# Side-chain swaps in a nanobody against an HPt domain

The starting design is a nanobody modelled against the helices and an adjoining loop of an HPt domain-containing protein from Campylobacterota.

Starting nanobody: QVQLVESGGGLVQPGGSLRLSCAASGFGFGIYFWNWYRQVPGQGLEWVTSILKGDRTYYADSVKGRFTVSRDNPKSTVSLQMNSLKPEDTGVYYCMARATKEGGKAHWGQGTQVTVSS

Target: MNNKIDLQTIADELDFDLEDVEMLVEVFLSEANKSLESLKKAVDANNLEDIFKYAHSIKGSASNLTLQEISNTAKKIEDNARKNSVFDYKTTFEILKQLIDNIKI

Numbering is sequential along each chain. The binder's CDR1 and CDR3 meet at target Val27, CDR2 lies by target Asp17 and Asp20, and the framework hydrogen-bonds to target Lys53, His56 and Ser57. All structures and binding effects come from a computer model, not from measurements.

Each round swaps binder residues in the parent sequence, the best design so far.

## Round 1: Phe33→Arg, Tyr58→Met

Phe33 in CDR1 rests on target Met23, Leu24 and Val27. Tyr58 in CDR2 touches target Phe16 and Leu24 and hydrogen-bonds to target Asp20. What happens without both rings?

The pair is predicted to be strongly deleterious, and no reliable pose emerges. Arginine's charge may suit this nonpolar patch poorly.

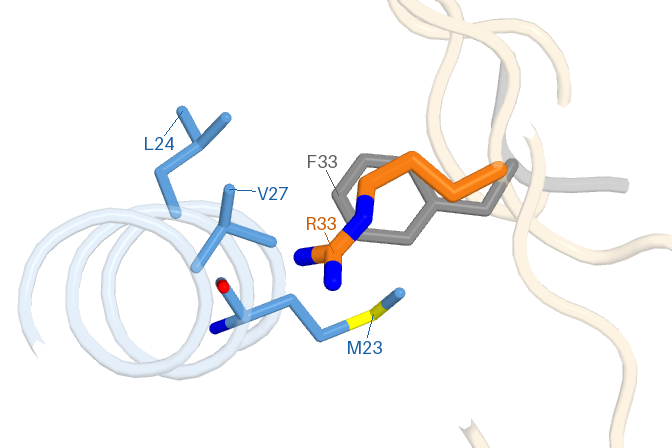
Phe33→Arg overlaid on the parent pose, with the old side chain gray, the new orange, and target Met23, Leu24 and Val27 blue. Only one of the repeated predictions is pictured each time, with dashes for its possible hydrogen bonds; some don't hold up in repeat predictions, and the text doesn't count them.

## Round 2: Ser50→Gly, Thr100→Leu

Ser50 in CDR2 grazes target Leu24, while Thr100 in CDR3 has no lasting contact. How do glycine and leucine fare?

They are expected to hurt badly, leaving the binder's placement uncertain. The sparse original contacts do not explain why.

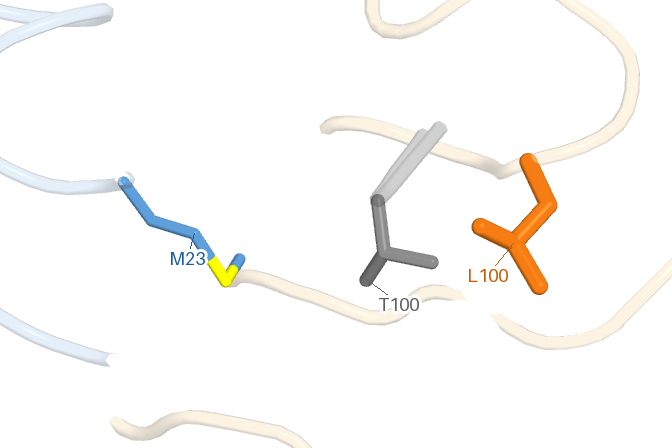
Thr100→Leu overlaid beside target Met23.

## Round 3: Leu52→Met, Ala106→Gln

Leu52 in CDR2 lies against target Asp20 and Met23, and Ala106 in CDR3 just reaches target Glu31. What do longer side chains do?

The change is predicted to be beneficial and enters the parent sequence. Met52 keeps the same partners, and Gln106 hydrogen-bonds to target Glu31, perhaps outweighing binder Arg98's lost contact with target Val27.

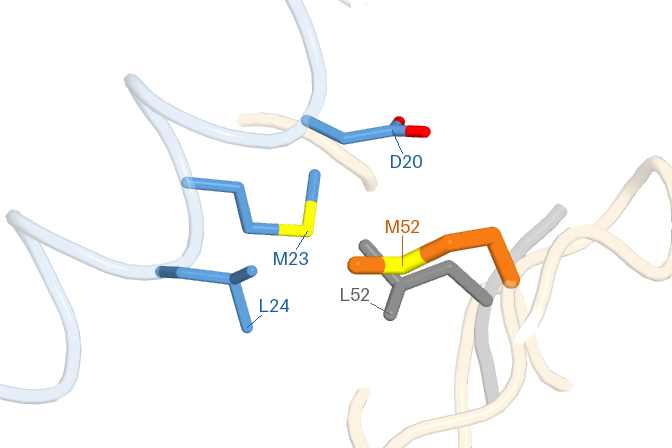
Leu52→Met with target Asp20, Met23 and Leu24.

## Round 4: Phe33→Leu, Arg56→Gly

Phe33 now covers target Met23 and Val27, while Arg56 in CDR2 forms salt bridges with target Asp17 and Asp20. What if both shrink?

This is expected to hurt greatly, and the pose is unresolved. Losing a positive charge beside two aspartates is a plausible cause.

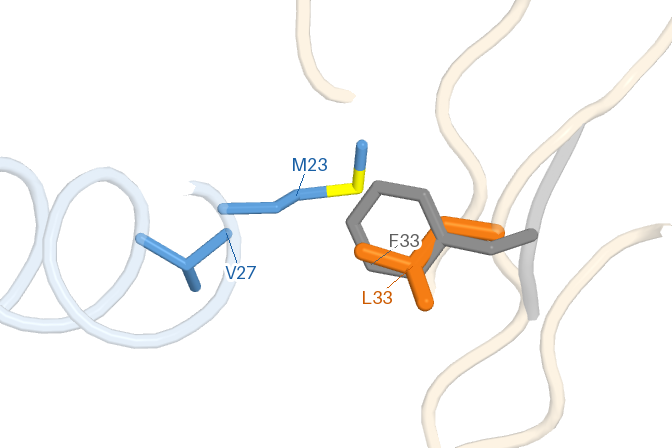
Phe33→Leu overlaid near target Met23 and Val27.

## Round 5: Met52→Ile, Arg56→Ser, Tyr58→Phe, Lys101→Arg

Met52, Arg56 and Tyr58 all contact target Asp20, while Lys101 in CDR3 has no regular partner. What follows from changing all four?

The set is predicted to be highly deleterious, with no dependable placement. Removing both a salt bridge and a hydrogen bond to that aspartate may be responsible.

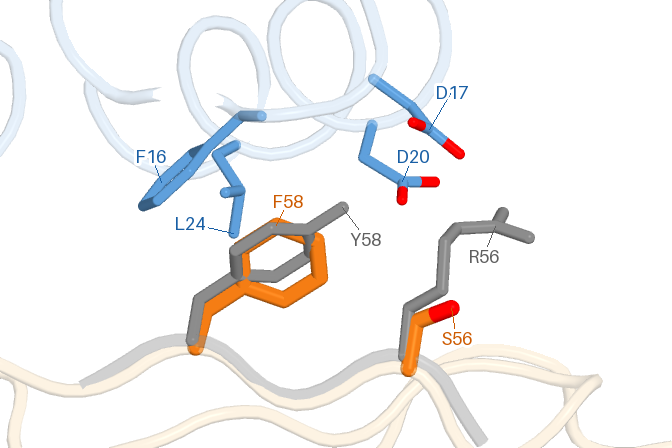
Tyr58→Phe and Arg56→Ser overlaid by target Phe16, Asp17, Asp20 and Leu24.

## Round 6: Phe33→Met, Arg56→Glu

Phe33 sits on target Met23 and Val27, and Arg56 pairs with target Asp17 and Asp20. How does a flexible side chain combine with a charge reversal?

Together they are expected to hurt severely. No clear pose forms, possibly because the aspartates repel glutamate.

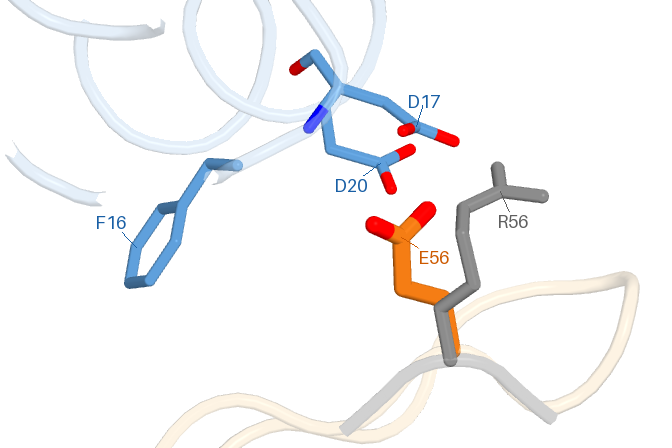
Arg56→Glu overlaid near target Phe16, Asp17 and Asp20.

## Round 7: Tyr58→Gln, Gly103→Asp

Tyr58 meets target Phe16, Asp20 and Leu24, whereas Gly103 in CDR3 makes no persistent contact. What do an amide and an acid bring?

A strongly deleterious effect is predicted, without a trustworthy pose. Glutamine can hydrogen-bond but probably cannot replace the ring's packing.

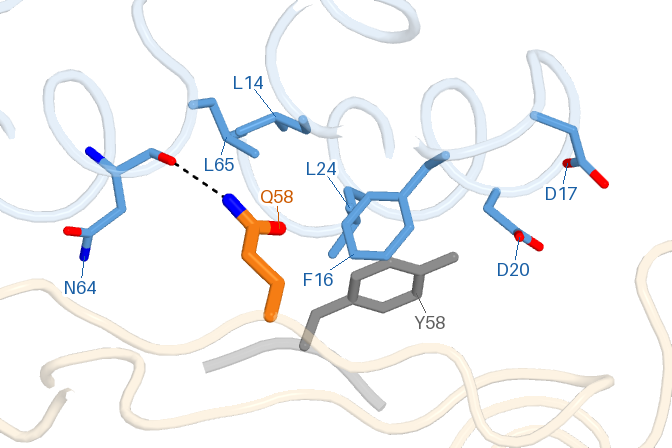
Tyr58→Gln among target Phe16, Asp20, Leu24 and Asn64.

## Round 8: Phe33→Met, Tyr58→Ala

Phe33 touches target Met23 and Val27, and Tyr58 spans target Phe16, Asp20 and Leu24. How do methionine and alanine compare?

They are expected to hurt. Ala58 retains only target Phe16, and the binder shifts, losing its backbone hydrogen bonds to target Lys53 and Ser57. The space left by tyrosine may prompt that movement.

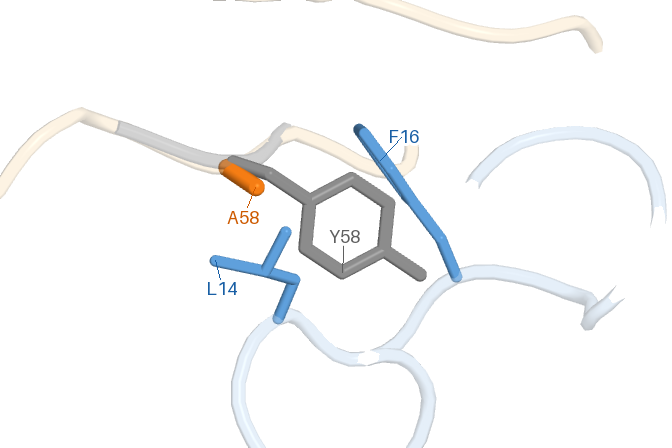
Tyr58→Ala near target Leu14 and Phe16, with the parent overlaid on the new pose.

## Round 9: Ile31→Glu, Arg98→Tyr

Ile31 in CDR1 lacks a steady partner, and Arg98 in CDR3 forms a salt bridge with target Glu26. What comes of adding an acid and a ring?

This pair is predicted to be beneficial and joins the parent sequence. Tyr98 hydrogen-bonds to target Glu26 and lies against it and target Val27, while binder Met96 loses that valine. Since the binder's new Glu31 makes no stable contact, tyrosine seems the likelier contributor.

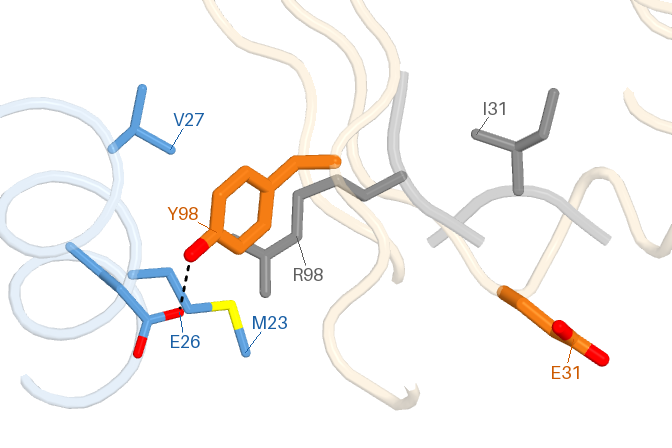
Arg98→Tyr and Ile31→Glu with target Met23, Glu26 and Val27.

## Round 10: Tyr58→Glu, Tyr98→Lys

Tyr58 now hydrogen-bonds to the target's Asp17 backbone as well as its Asp20, and Tyr98 contacts target Glu26 and Val27. What if both become charged?

The swaps are expected to hurt considerably. Lys98 pairs with target Glu26, but Glu58 sits near target Asp20. That repulsion may explain why the pose shifts and framework hydrogen bonds disappear.

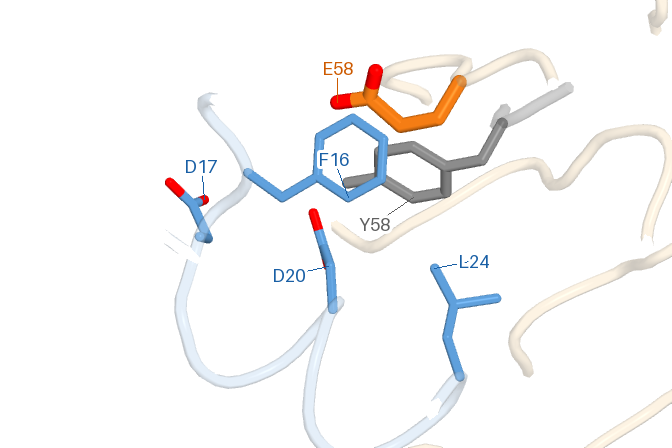
Tyr58→Glu with target Phe16, Asp17, Asp20 and Leu24.

## Round 11: Phe33→Tyr, Ser50→Gln, Arg56→Phe, Tyr98→Lys

Phe33 and Tyr98 share target Val27, Ser50 brushes target Leu24, and Arg56 bridges target Asp17 and Asp20. How does redistributing rings and charge play out?

It is predicted to be very deleterious. With no settled pose the cause is unclear, though phenylalanine cannot supply Arg56's salt bridges.

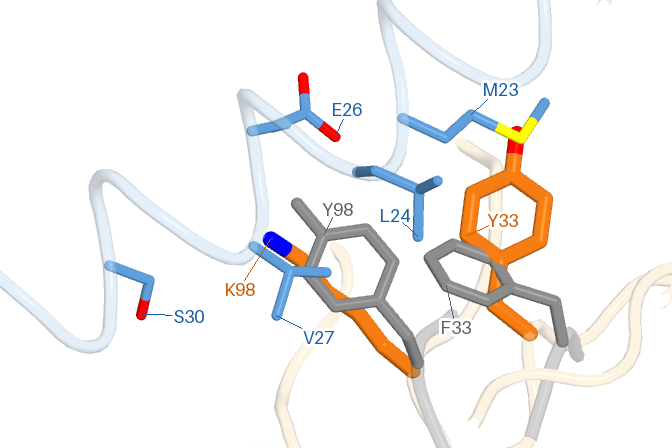
Phe33→Tyr and Tyr98→Lys overlaid by target Met23, Glu26 and Val27.

## Round 12: Phe33→Val, Ser50→Thr, Tyr58→Phe, Tyr98→Phe

Phe33 contacts target Met23 and Val27, Ser50 skims target Leu24, and the tyrosines hydrogen-bond to target Asp17, Asp20 and Glu26. What do these mostly conservative swaps do?

They are expected to hurt sharply, and the binder cannot be placed reliably. The missing tyrosine hydroxyls may matter, as may valine's shorter reach.

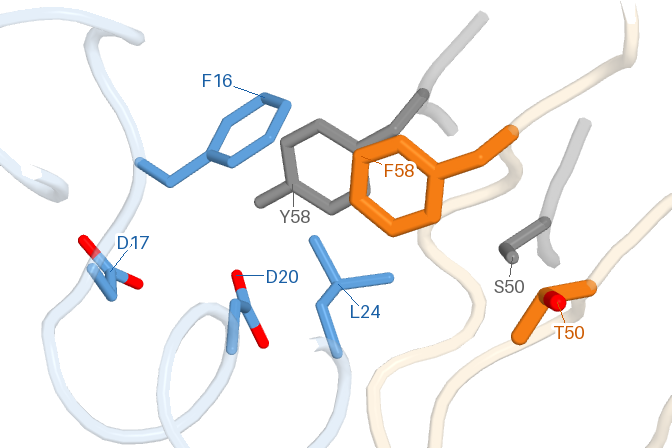
Tyr58→Phe and Ser50→Thr with target Phe16, Asp17, Asp20 and Leu24.

## Round 13: Arg56→Lys, Tyr58→Asp

Arg56 and Tyr58 both engage target Asp17 and Asp20. Can lysine and aspartate take their places?

The combination is predicted to be strongly deleterious, with an uncertain pose. Lysine preserves the positive charge, so suspicion falls on trading a ring for an acid near target Asp20.

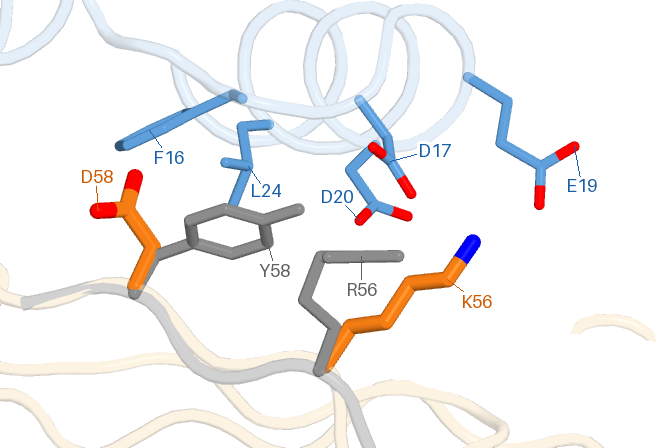
Tyr58→Asp and Arg56→Lys overlaid near target Phe16, Asp17, Glu19 and Asp20.

## Round 14: Phe33→Met, Arg56→Lys, Thr100→Arg, Gln106→Glu

Phe33 and now Thr100 touch target Met23, Arg56 pairs with target Asp17 and Asp20, and Gln106 hydrogen-bonds to target Ser30, Glu31 and Lys34. What does this set of four do?

It is expected to help, and becomes the parent sequence. Met33 keeps phenylalanine's partners, while Lys56 bridges only to target Asp17. Arg100 forms salt bridges with target Glu22 and Glu26, and Glu106 forms one with target Lys34, despite the like charge of target Glu31 nearby. These new pairs plausibly drive the gain, although no swap is tested alone.

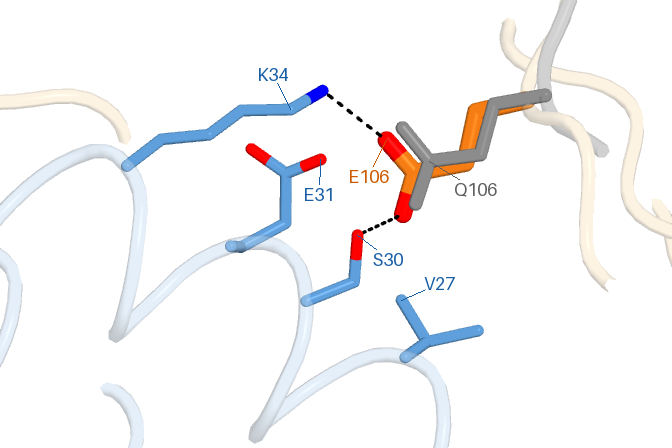
Gln106→Glu with target Val27, Ser30, Glu31 and Lys34.

## Round 15: Tyr58→Asn, Tyr98→His

Tyr58 contacts target Phe16, Asp17, Asp20 and Leu24, while Tyr98 meets target Met23, Glu26 and Val27. Will smaller polar residues serve?

The predicted effect is deleterious. His98 preserves all three partners, but Asn58 keeps only target Phe16, suggesting the cost lies at position 58.

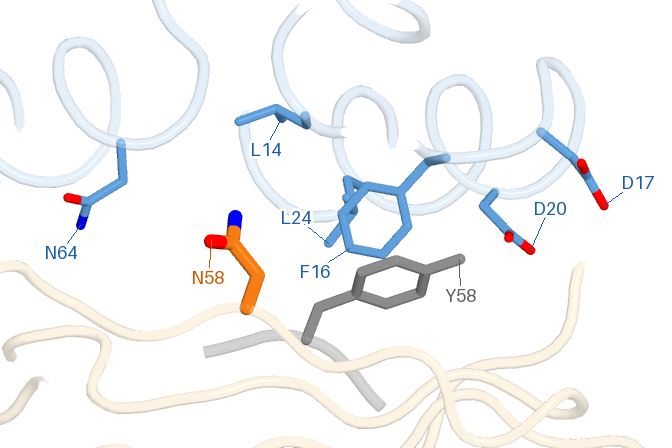
Tyr58→Asn beside target Phe16, Asp17, Asp20 and Leu24.

## Round 16: Tyr58→Leu, Tyr98→Arg

Both tyrosines combine packing with hydrogen bonds, Tyr58 to target Asp17 and Asp20 and Tyr98 to target Glu26. How do leucine and arginine perform?

They are expected to hurt substantially. Leu58 touches target Phe16 and Leu24 but makes no hydrogen bonds. Arg98 pairs with target Glu26, while binder Trp108 loses target Glu31. Both losses may contribute.

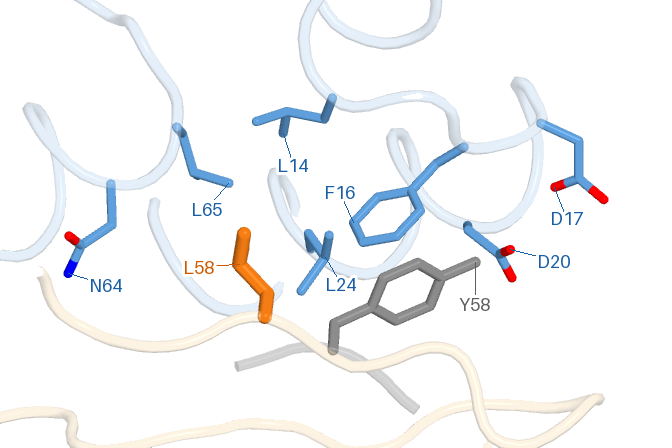
Tyr58→Leu among target Phe16, Asp20, Leu24 and Leu65.

## Round 17: Tyr58→Gln, Tyr98→Phe

Tyr58 still hydrogen-bonds to target Asp17 and Asp20, and Tyr98 to target Glu26. What if one stays polar and the other aromatic?

This is predicted to be deleterious. Gln58 touches target Phe16 and bonds instead to the target's Asn64 backbone, while Phe98 packs without a hydrogen bond. Each probably does only part of tyrosine's job.

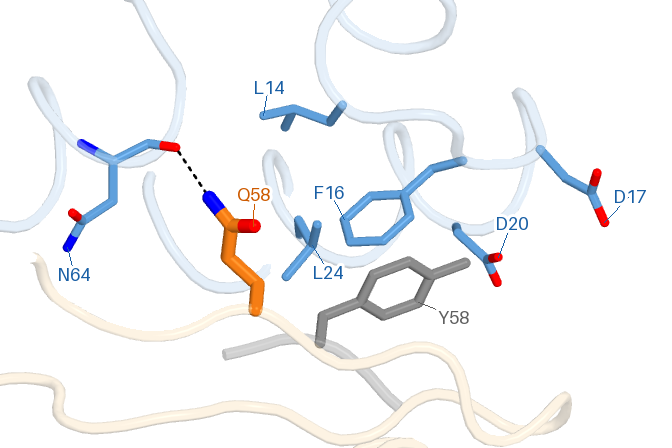
Tyr58→Gln with target Phe16, Asp20, Leu24 and Asn64.

## What this target wants from a binder

The best design comes from round 14 and carries Ile31→Glu, Phe33→Met, Leu52→Met, Arg56→Lys, Arg98→Tyr, Thr100→Arg and Ala106→Glu. Its predicted binding is far better than the starting design's, with moderate confidence in the interface.

Final nanobody: QVQLVESGGGLVQPGGSLRLSCAASGFGFGEYMWNWYRQVPGQGLEWVTSIMKGDKTYYADSVKGRFTVSRDNPKSTVSLQMNSLKPEDTGVYYCMAYARKEGGKEHWGQGTQVTVSS

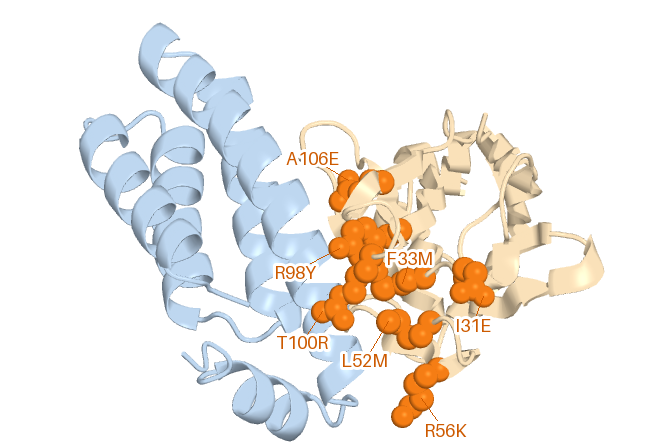
The final complex, with the target pale blue, the binder pale orange and the changed side chains as orange spheres.

The predictions favor tyrosine at binder position 58, packing against target Phe16 and Leu24 while hydrogen-bonding to target Asp17 and Asp20. Every variant lacking it fares worse, though always with other swaps present. They also favor lysine or arginine at 56, facing those aspartates.

Over target Met23 and Val27, the preferred designs place sizeable nonpolar residues, with phenylalanine or methionine at 33 and methionine at 52. In CDR3, they use Tyr98 for packing and hydrogen bonding, Arg100 opposite target Glu22 and Glu26, and Glu106 opposite target Lys34. The backbone bonds from binder Gly44 and Leu45 to target Lys53 and Ser57 also appear worth preserving.

The predictions argue against acids at 56 or 58, removing the positive charge at 56, and replacing either interface tyrosine with a residue that only packs or only makes polar contacts.